Substitutions in a nanobody designed against a DUF1844 protein

The target was a DUF1844 domain-containing protein from unclassified Planctomycetota.

Target sequence: MPQANFALFLSGLATEALIYLGEVENPLTKKKEKNLQRAKYSIDLLNIIEEKTKGNLSDQEKALLEQLLYDLRMRFVKASEK

Starting nanobody, numbered sequentially along the chain: QVQLQESGGGLVQPGGSLRLSCAASGSGFIINAMGWYRQAPGKQREQVATIIPRGETDYADSVKGRFTISRDNAKNTVYLQMNSLKPEDTAVYYCNALIYRLGGPVYDSWGQGTQVTVSS

Folding the sequences together gives this model.
Amino acid sequence: MPQANFALFLSGLATEALIYLGEVENPLTKKKEKNLQRAKYSIDLLNIIEEKTKGNLSDQEKALLEQLLYDLRMRFVKASEK
Amino acid sequence: QVQLQESGGGLVQPGGSLRLSCAASGSGFIINAMGWYRQAPGKQREQVATIIPRGETDYADSVKGRFTISRDNAKNTVYLQMNSLKPEDTAVYYCNALIYRLGGPVYDSWGQGTQVTVSS
Repeated sequence: MPQANFALFLSGLATEALIYLGEVENPLTKKKEKNLQRAKYSIDLLNIIEEKTKGNLSDQEKALLEQLLYDLRMRFVKASEK
Repeated sequence: QVQLQESGGGLVQPGGSLRLSCAASGSGFIINAMGWYRQAPGKQREQVATIIPRGETDYADSVKGRFTISRDNAKNTVYLQMNSLKPEDTAVYYCNALIYRLGGPVYDSWGQGTQVTVSS
């Protein structure tokens, strides 16, 4: 089992969102799995993590999480307009 | 820009072992899935093994039980332990990483490849 860390945990959730947004194939199955409801769920999990970790993140961790959420929300809006 | 550097290839006898390594370097990106693909002469490139950051893996049927993928997340390095090597495993082995640039593209990055030859 590889070493766990918060940034890679966030990266995993962000990648789930990207898969369900249709931005990339699932790296384990190699299949397109676009599903906007599931994409929203993954983004909502990141929102919950932001709220529950308020005041408990390093500046670097906080910046990463904020940047991930901003990027994923913009991609979600774009995907929803089609 | 991300750079992927493979090492550990070579010539080995059937039944032997090799360990491949691939280190990712650079800045401004998040590395998600990492893995190994191979291409034998006259064949299409095929997946060998993939590992995601939390450690879940997928293997080609032809290598299950013989090859083990692992990763060191602190070093952005992926490893392929290849045991019980067969002549059919002879190929150029390529490191692969799924790269996420915030505000930019999400794409696969590839190494230059390392030759593995299994021959008597």

All structures and binding effects described here were predicted by computation, and none was measured in an experiment.

The first variant combined P53I and G55I in the nanobody's CDR2, and its predicted affinity fell relative to the parent, the best design so far. Pro53 had rested against Leu8 of the target, while Gly55 only grazed target Pro2. The variant could not be placed on the target with confidence. Proline and glycine both favor particular backbone shapes, so isoleucine may have distorted the loop, but neither substitution could be singled out.

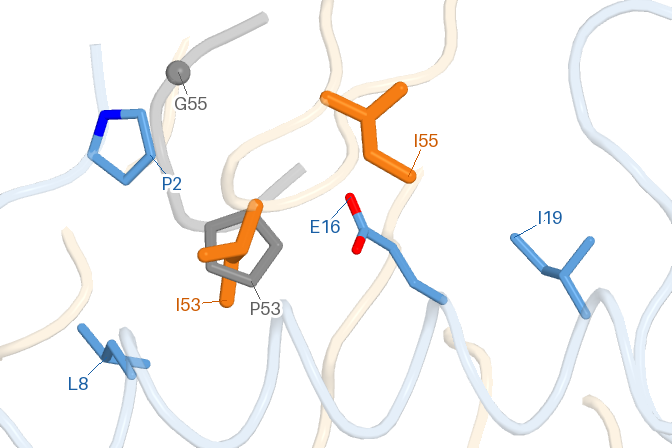
P53I and G55I near target Pro2, Leu8, Glu16 and Ile19, with old side chains in gray, new ones in orange and target residues in blue. The close-ups each come from a single predicted structure, whose polar contacts are dashed; the text goes by what most predictions agree on, which may be fewer bonds.

Judged against the same parent, the variant carrying I52L and V106Y had a far looser predicted hold on the target. Ile52 in CDR2 had lain against target Leu28, and Val106 in CDR3 against target Leu18 and Val24. No reliable binding arrangement emerged after the change. A differently branched side chain at 52, a much larger one at 106, or both may have spoiled these hydrophobic fits.

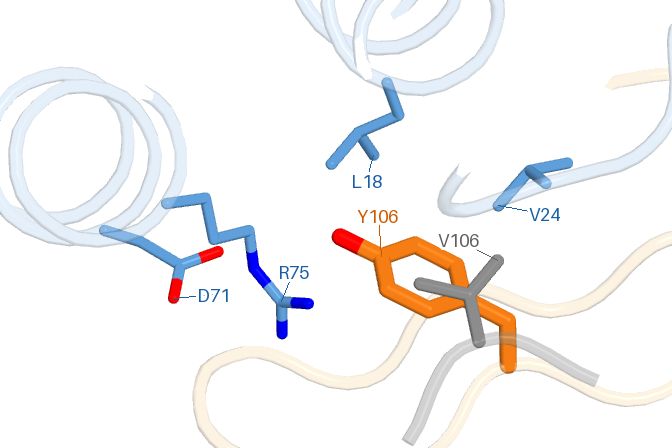
V106Y beside target Leu18, Val24, Asp71 and Arg75.

There was reason to expect that G103L made binding neither stronger nor weaker. The backbone of Gly103 in CDR3 formed a hydrogen bond to target Asp71. Leucine kept that bond and added packing against target Tyr70 and Asp71. Elsewhere, binder Asn32 lost its bond to the backbone of target Ser11, and binder Tyr100 lost contact with target Ala14. Gains and losses may have cancelled, and the parent was retained.

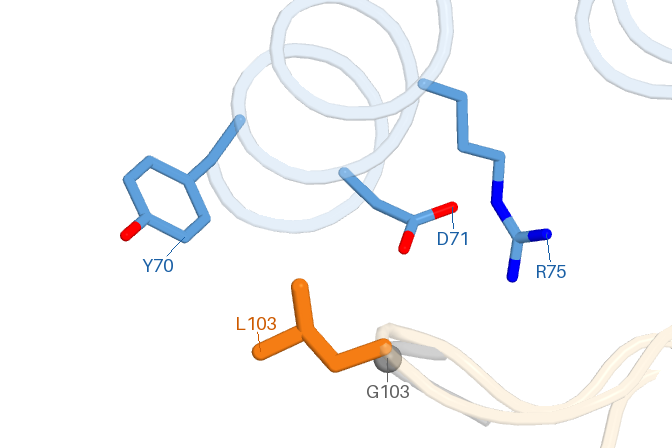
G103L beside target Tyr70, Asp71 and Arg75.

For the I31L variant, computed affinity dropped below that of the parent. Ile31 in CDR1 had only brushed target Leu8 and Ser11, yet with leucine there the complex could no longer be modelled confidently. Such light contacts did not explain the loss, which suggested a role for isoleucine in shaping the loop.

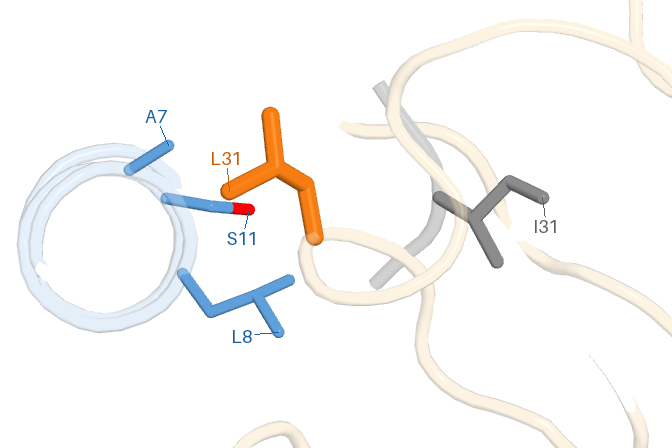
I31L laid onto the parent's pose, near target Ala7, Leu8 and Ser11.

Compared with the parent, the N32L variant was predicted to hold the target far more firmly. Asn32 in CDR1 had made hydrogen bonds to target Ser11 and Thr15. Leucine gave these up, stayed against Thr15 and reached target Leu18. Binder Pro53 also gained contact with target Ser11, while binder Gln47 and Thr50 lost their contacts with target Lys30. A buried amide must shed water to form its hydrogen bonds, so a nonpolar side chain next to Leu18 was probably the better bargain. This variant became the parent.

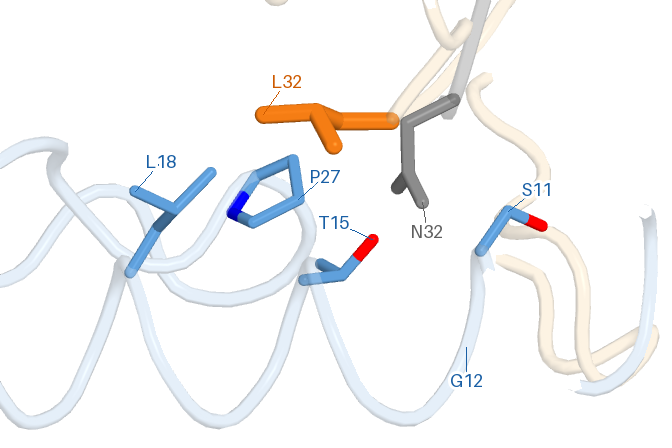
N32L among target Ser11, Gly12, Thr15, Leu18 and Pro27.

Together, P53G and L102G were expected to make binding much weaker. Pro53 in CDR2 had packed against target Leu8 and Ser11, and Leu102 in CDR3 against target Gln67 and Leu68. The variant gave no dependable model of the complex. Glycine offers no side chain for packing and makes a loop more flexible, and either effect could have mattered at either site.

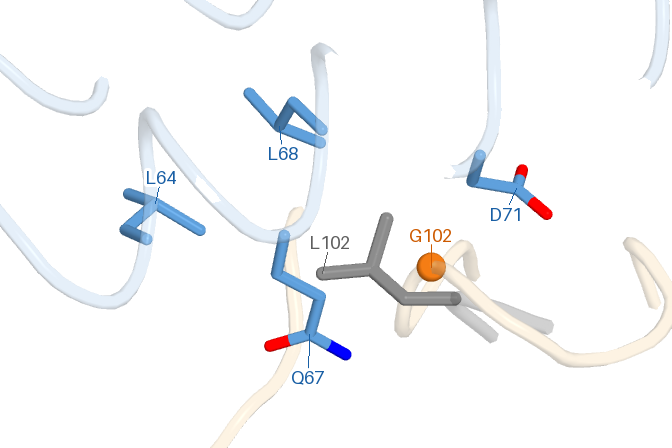
L102G beside target Leu64, Gln67, Leu68 and Asp71.

With I31P, predicted affinity declined relative to the parent. Binder Ile31 had made only a glancing contact with target Ser11, and proline made no steady contact at all. The neighboring Ile30 lost its packing against target Leu64, although binder Leu102 gained contact with target Asp71. Proline's constrained backbone may have altered how CDR1 presented Ile30.

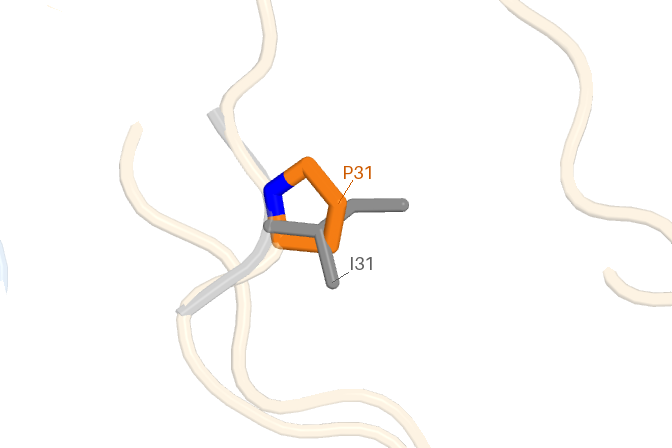
I31P, with no target residue close enough to be drawn.

The modelled grip of the E56W variant was far looser than the parent's. Glu56 in CDR2 had lain against target Leu28, whereas tryptophan settled on target Pro27. The binder lost three nearby interactions: Ala33 with target Pro27, Thr50 with target Leu28, and the hydrogen bond from Tyr37 to target Lys30. The large ring apparently disturbed the fit of this target loop, and a new salt bridge from binder Asp58 to Lys30 did not compensate.

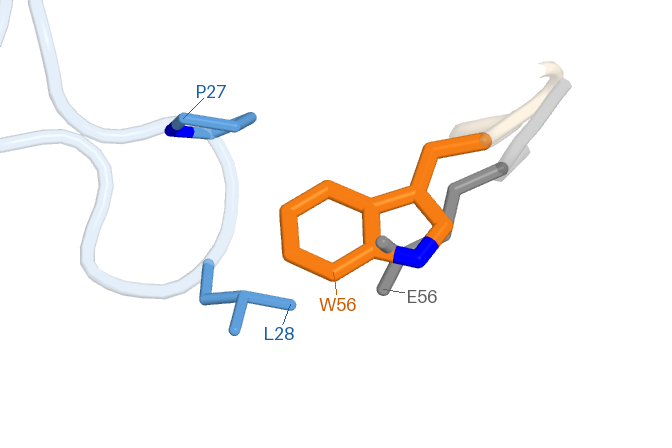
E56W beside target Pro27 and Leu28.

There was reason to expect that V106I strengthened binding. In the parent, Val106 of CDR3 packed only against target Val24, while isoleucine reached both Val24 and Leu18. Binder Pro53 gained contact with target Gly12, and binder Tyr100 lost contact with target Ala14. Isoleucine keeps valine's branching and adds one carbon, which probably filled this hydrophobic space more completely. The substitution joined N32L in the new parent.

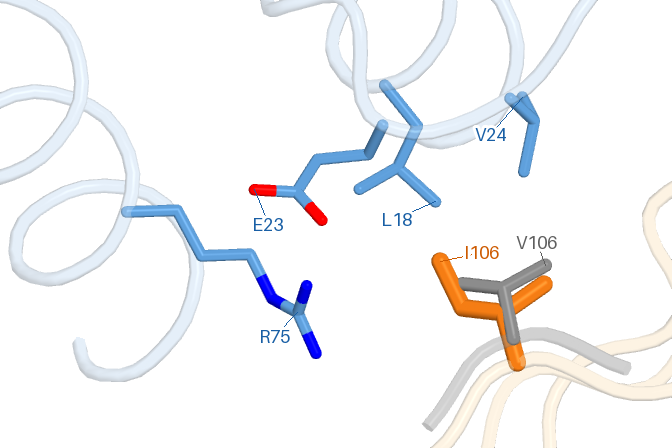
V106I among target Leu18, Glu23, Val24 and Arg75.

For the variant combining L32M and Y100F, predicted affinity fell sharply. Binder Leu32 had packed against target Thr15 and Leu18, but methionine found no steady partner. Tyr100 in CDR3 had contacted target Leu18, Leu68 and Asp71, with a hydrogen bond to Asp71. The nanobody now shifted on the target, placing its Phe100 against target Met1, Pro2 and Leu8, with a backbone hydrogen bond to Thr15. Losing the tyrosine hydroxyl or the compact leucine shape could have caused the shift, but the two were not separated.

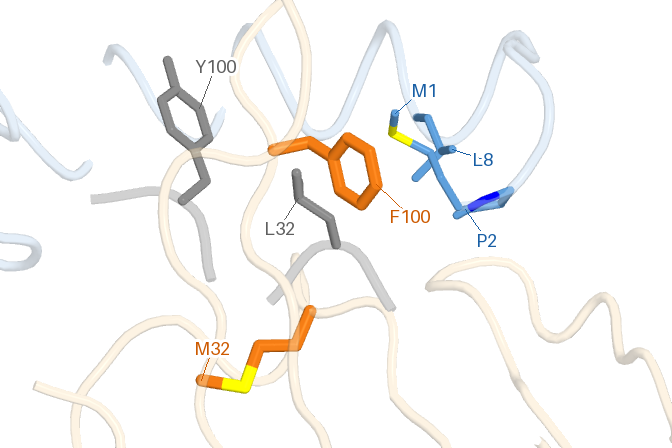
Y100F and L32M, with the old binder laid onto the new pose, near target Met1, Pro2 and Leu8.

Judged against the parent, the G103T variant's computed hold was neither firmer nor looser. The backbone hydrogen bond from binder Gly103 to target Asp71 disappeared, and threonine only skimmed target Asp71 and Arg75. Taken with G103L, this suggested a tolerant position whose hydrogen bond was dispensable. Glycine was kept.

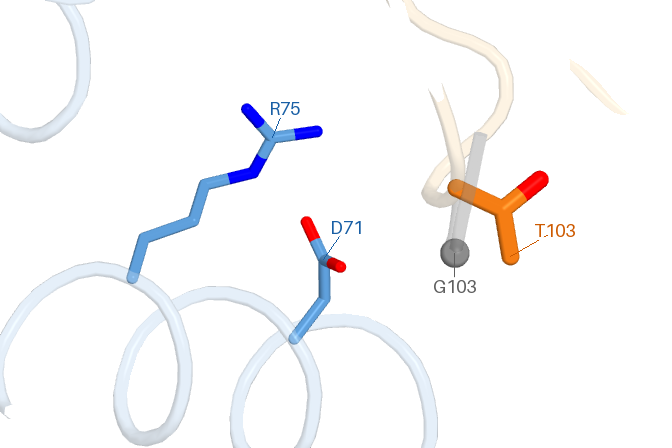
G103T beside target Asp71 and Arg75.

The L102Y substitution was expected to weaken binding. Binder Leu102 had lain against Gln67 and Leu68 on a target helix. Tyrosine kept both contacts, added target Asp71 and formed a hydrogen bond to the backbone of target Leu64. Binder Thr50, Leu98 and Ile106 also gained contacts, with target Pro27, Val24 and Glu23 respectively. The contacts did not account for the outcome, a reminder that a more extensive interface need not be a more favorable one.

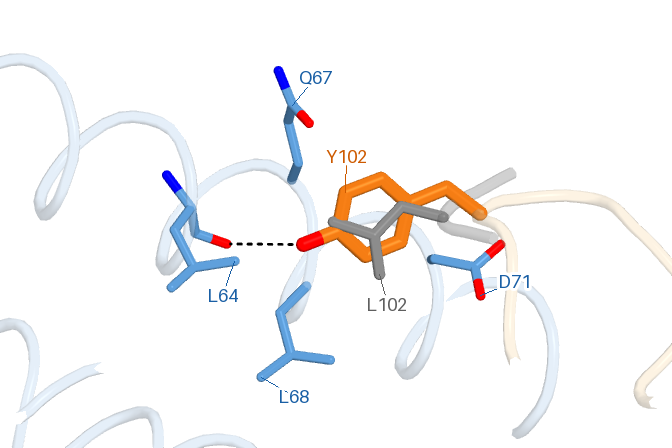
L102Y beside target Leu64, Gln67, Leu68 and Asp71.

When D58A and R101I were made together, predicted affinity rose above the parent's. Asp58 in CDR2 had scarcely reached target Leu28, whereas alanine packed against it. Arg101 in CDR3 had no steady target contact, and isoleucine lightly touched target Arg75. Binder Leu32 gained a backbone hydrogen bond to target Thr15, and binder Thr50 gained contact with target Pro27. Removing a charge beside Leu28 may have helped, as may removing a positive charge near Arg75. The credit could not be divided, and both substitutions were carried forward.

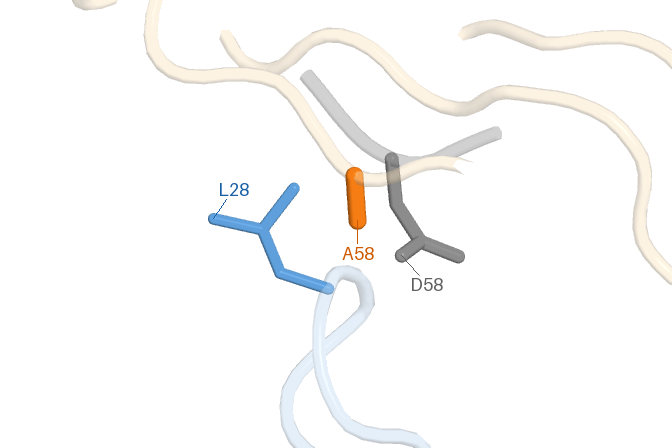
D58A beside target Leu28.

Against this new parent, the I52Y variant had a much looser predicted hold. Ile52 in CDR2 had covered target Pro27 and Leu28, but tyrosine kept only Pro27. Binder Ala33 lost contact with Pro27, and hydrogen bonds were lost from binder Tyr37 to target Lys30 and from the binder's Leu32 backbone to target Thr15. As with E56W, an aromatic ring seemed too bulky for the surface facing this target loop.

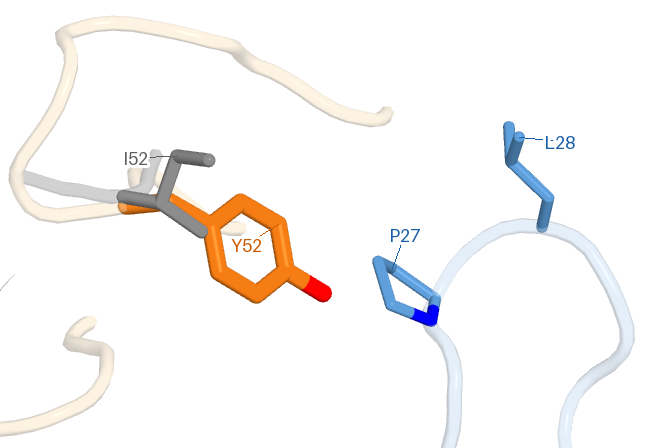
I52Y beside target Pro27 and Leu28.

There was reason to expect weaker binding from Y100N. Binder Tyr100 had spanned target Leu18 and Leu68 while hydrogen bonding to target Asp71. The shorter asparagine made only marginal contact with target Leu18, Asp71 and Arg75. Binder Leu102 traded target Leu68 for Leu64, binder Ile30 lost Leu64, and binder Leu32 lost its backbone bond to target Thr15. A polar group alone apparently could not replace the reach and hydrophobic surface of the ring.

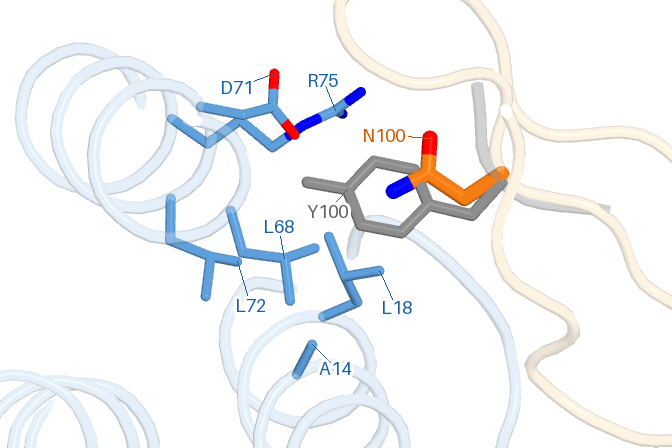
Y100N among target Ala14, Leu18, Leu68, Asp71, Leu72 and Arg75.

For the variant with T50D and L102G, computed affinity fell steeply. Thr50 in CDR2 had packed against target Pro27 and Leu28, and aspartate exchanged this for a salt bridge to target Lys30. Glycine at binder position 102 gave up leucine's packing against target Gln67 and Leu68, leaving faint contacts with Gln67 and Asp71. The backbone bond from binder Leu32 to target Thr15 was also lost. The salt bridge probably could not repay the missing packing, though the share of each substitution was unknown.

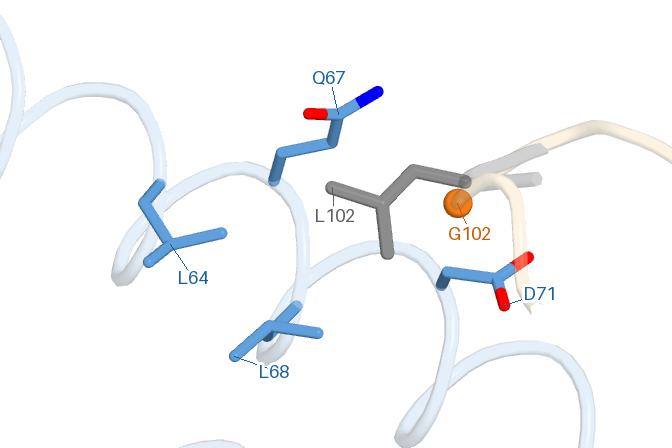
L102G near target Leu64, Gln67, Leu68 and Asp71.

With T50Y and L98N, the modelled hold on the target was far looser than the parent's. Binder Thr50 had sat against target Pro27 and Leu28, while Leu98 in CDR3 just reached target Val24 and Pro27. No trustworthy placement was found for the variant. Added bulk at 50, added polarity at 98, or both may have been unsuited to this nonpolar stretch of the target.

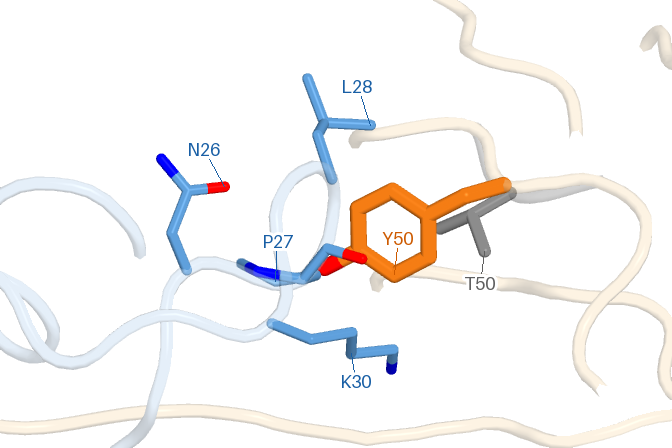
T50Y laid onto the parent's pose, near target Asn26, Pro27, Leu28 and Lys30.

The I31Y substitution was expected to make binding far weaker. Binder Ile31 still only grazed target Ser11, but tyrosine left the binding arrangement uncertain. Leucine, proline and tyrosine had now each fared worse than isoleucine, consistent with a residue that supported the shape of CDR1 more than it engaged the target.

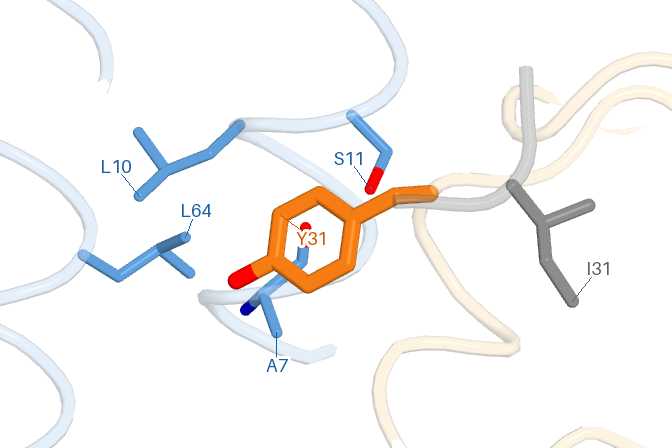
I31Y laid onto the parent's pose, near target Ala7, Leu10, Ser11 and Leu64.

The best design overall carried N32L, D58A, R101I and V106I. It was predicted to bind far better than the starting nanobody, and its interface was modelled with confidence.

Final sequence: QVQLQESGGGLVQPGGSLRLSCAASGSGFIILAMGWYRQAPGKQREQVATIIPRGETAYADSVKGRFTISRDNAKNTVYLQMNSLKPEDTAVYYCNALIYILGGPIYDSWGQGTQVTVSS

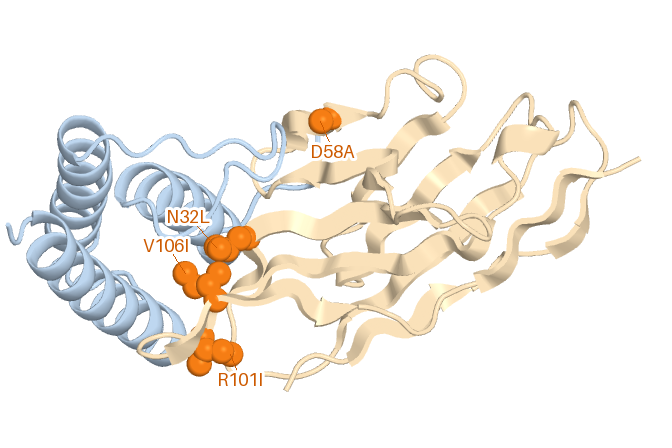
The whole final complex, with the target in pale blue, the binder in pale orange and the side chains that differ from the start as orange spheres.

The predictions favored medium-sized aliphatic side chains around target Leu18, with leucine at binder position 32 and isoleucine at 106. They also favored keeping binder Tyr100, which bridged target Leu18 and Leu68 and bonded to Asp71, and binder Leu102 against target Gln67 and Leu68. The target loop bearing Pro27 and Leu28 was best met by the binder's compact Ala33, Thr50, Ile52 and Ala58, with Glu56 alongside, although Ala58 was tested only together with Ile101. Binder Pro53 lay against target Leu8, Ser11 and Gly12, and was replaced only in double variants. Further support came from binder residues that were never varied, including Ile30 against target Leu64 and Leu68, Tyr37 bonded to target Lys30, and Arg54 in a salt bridge with target Glu16.

The predictions disfavored large aromatic residues at binder positions 52, 56 and 102, a short polar residue at 100, and every replacement tried for Ile31. Glycine at 102 and changes at 50 appeared only in unfavorable pairs, while position 103 tolerated change without gain. On the whole, closely fitted hydrophobic packing was favored over added bulk, even where that bulk brought a new hydrogen bond or salt bridge.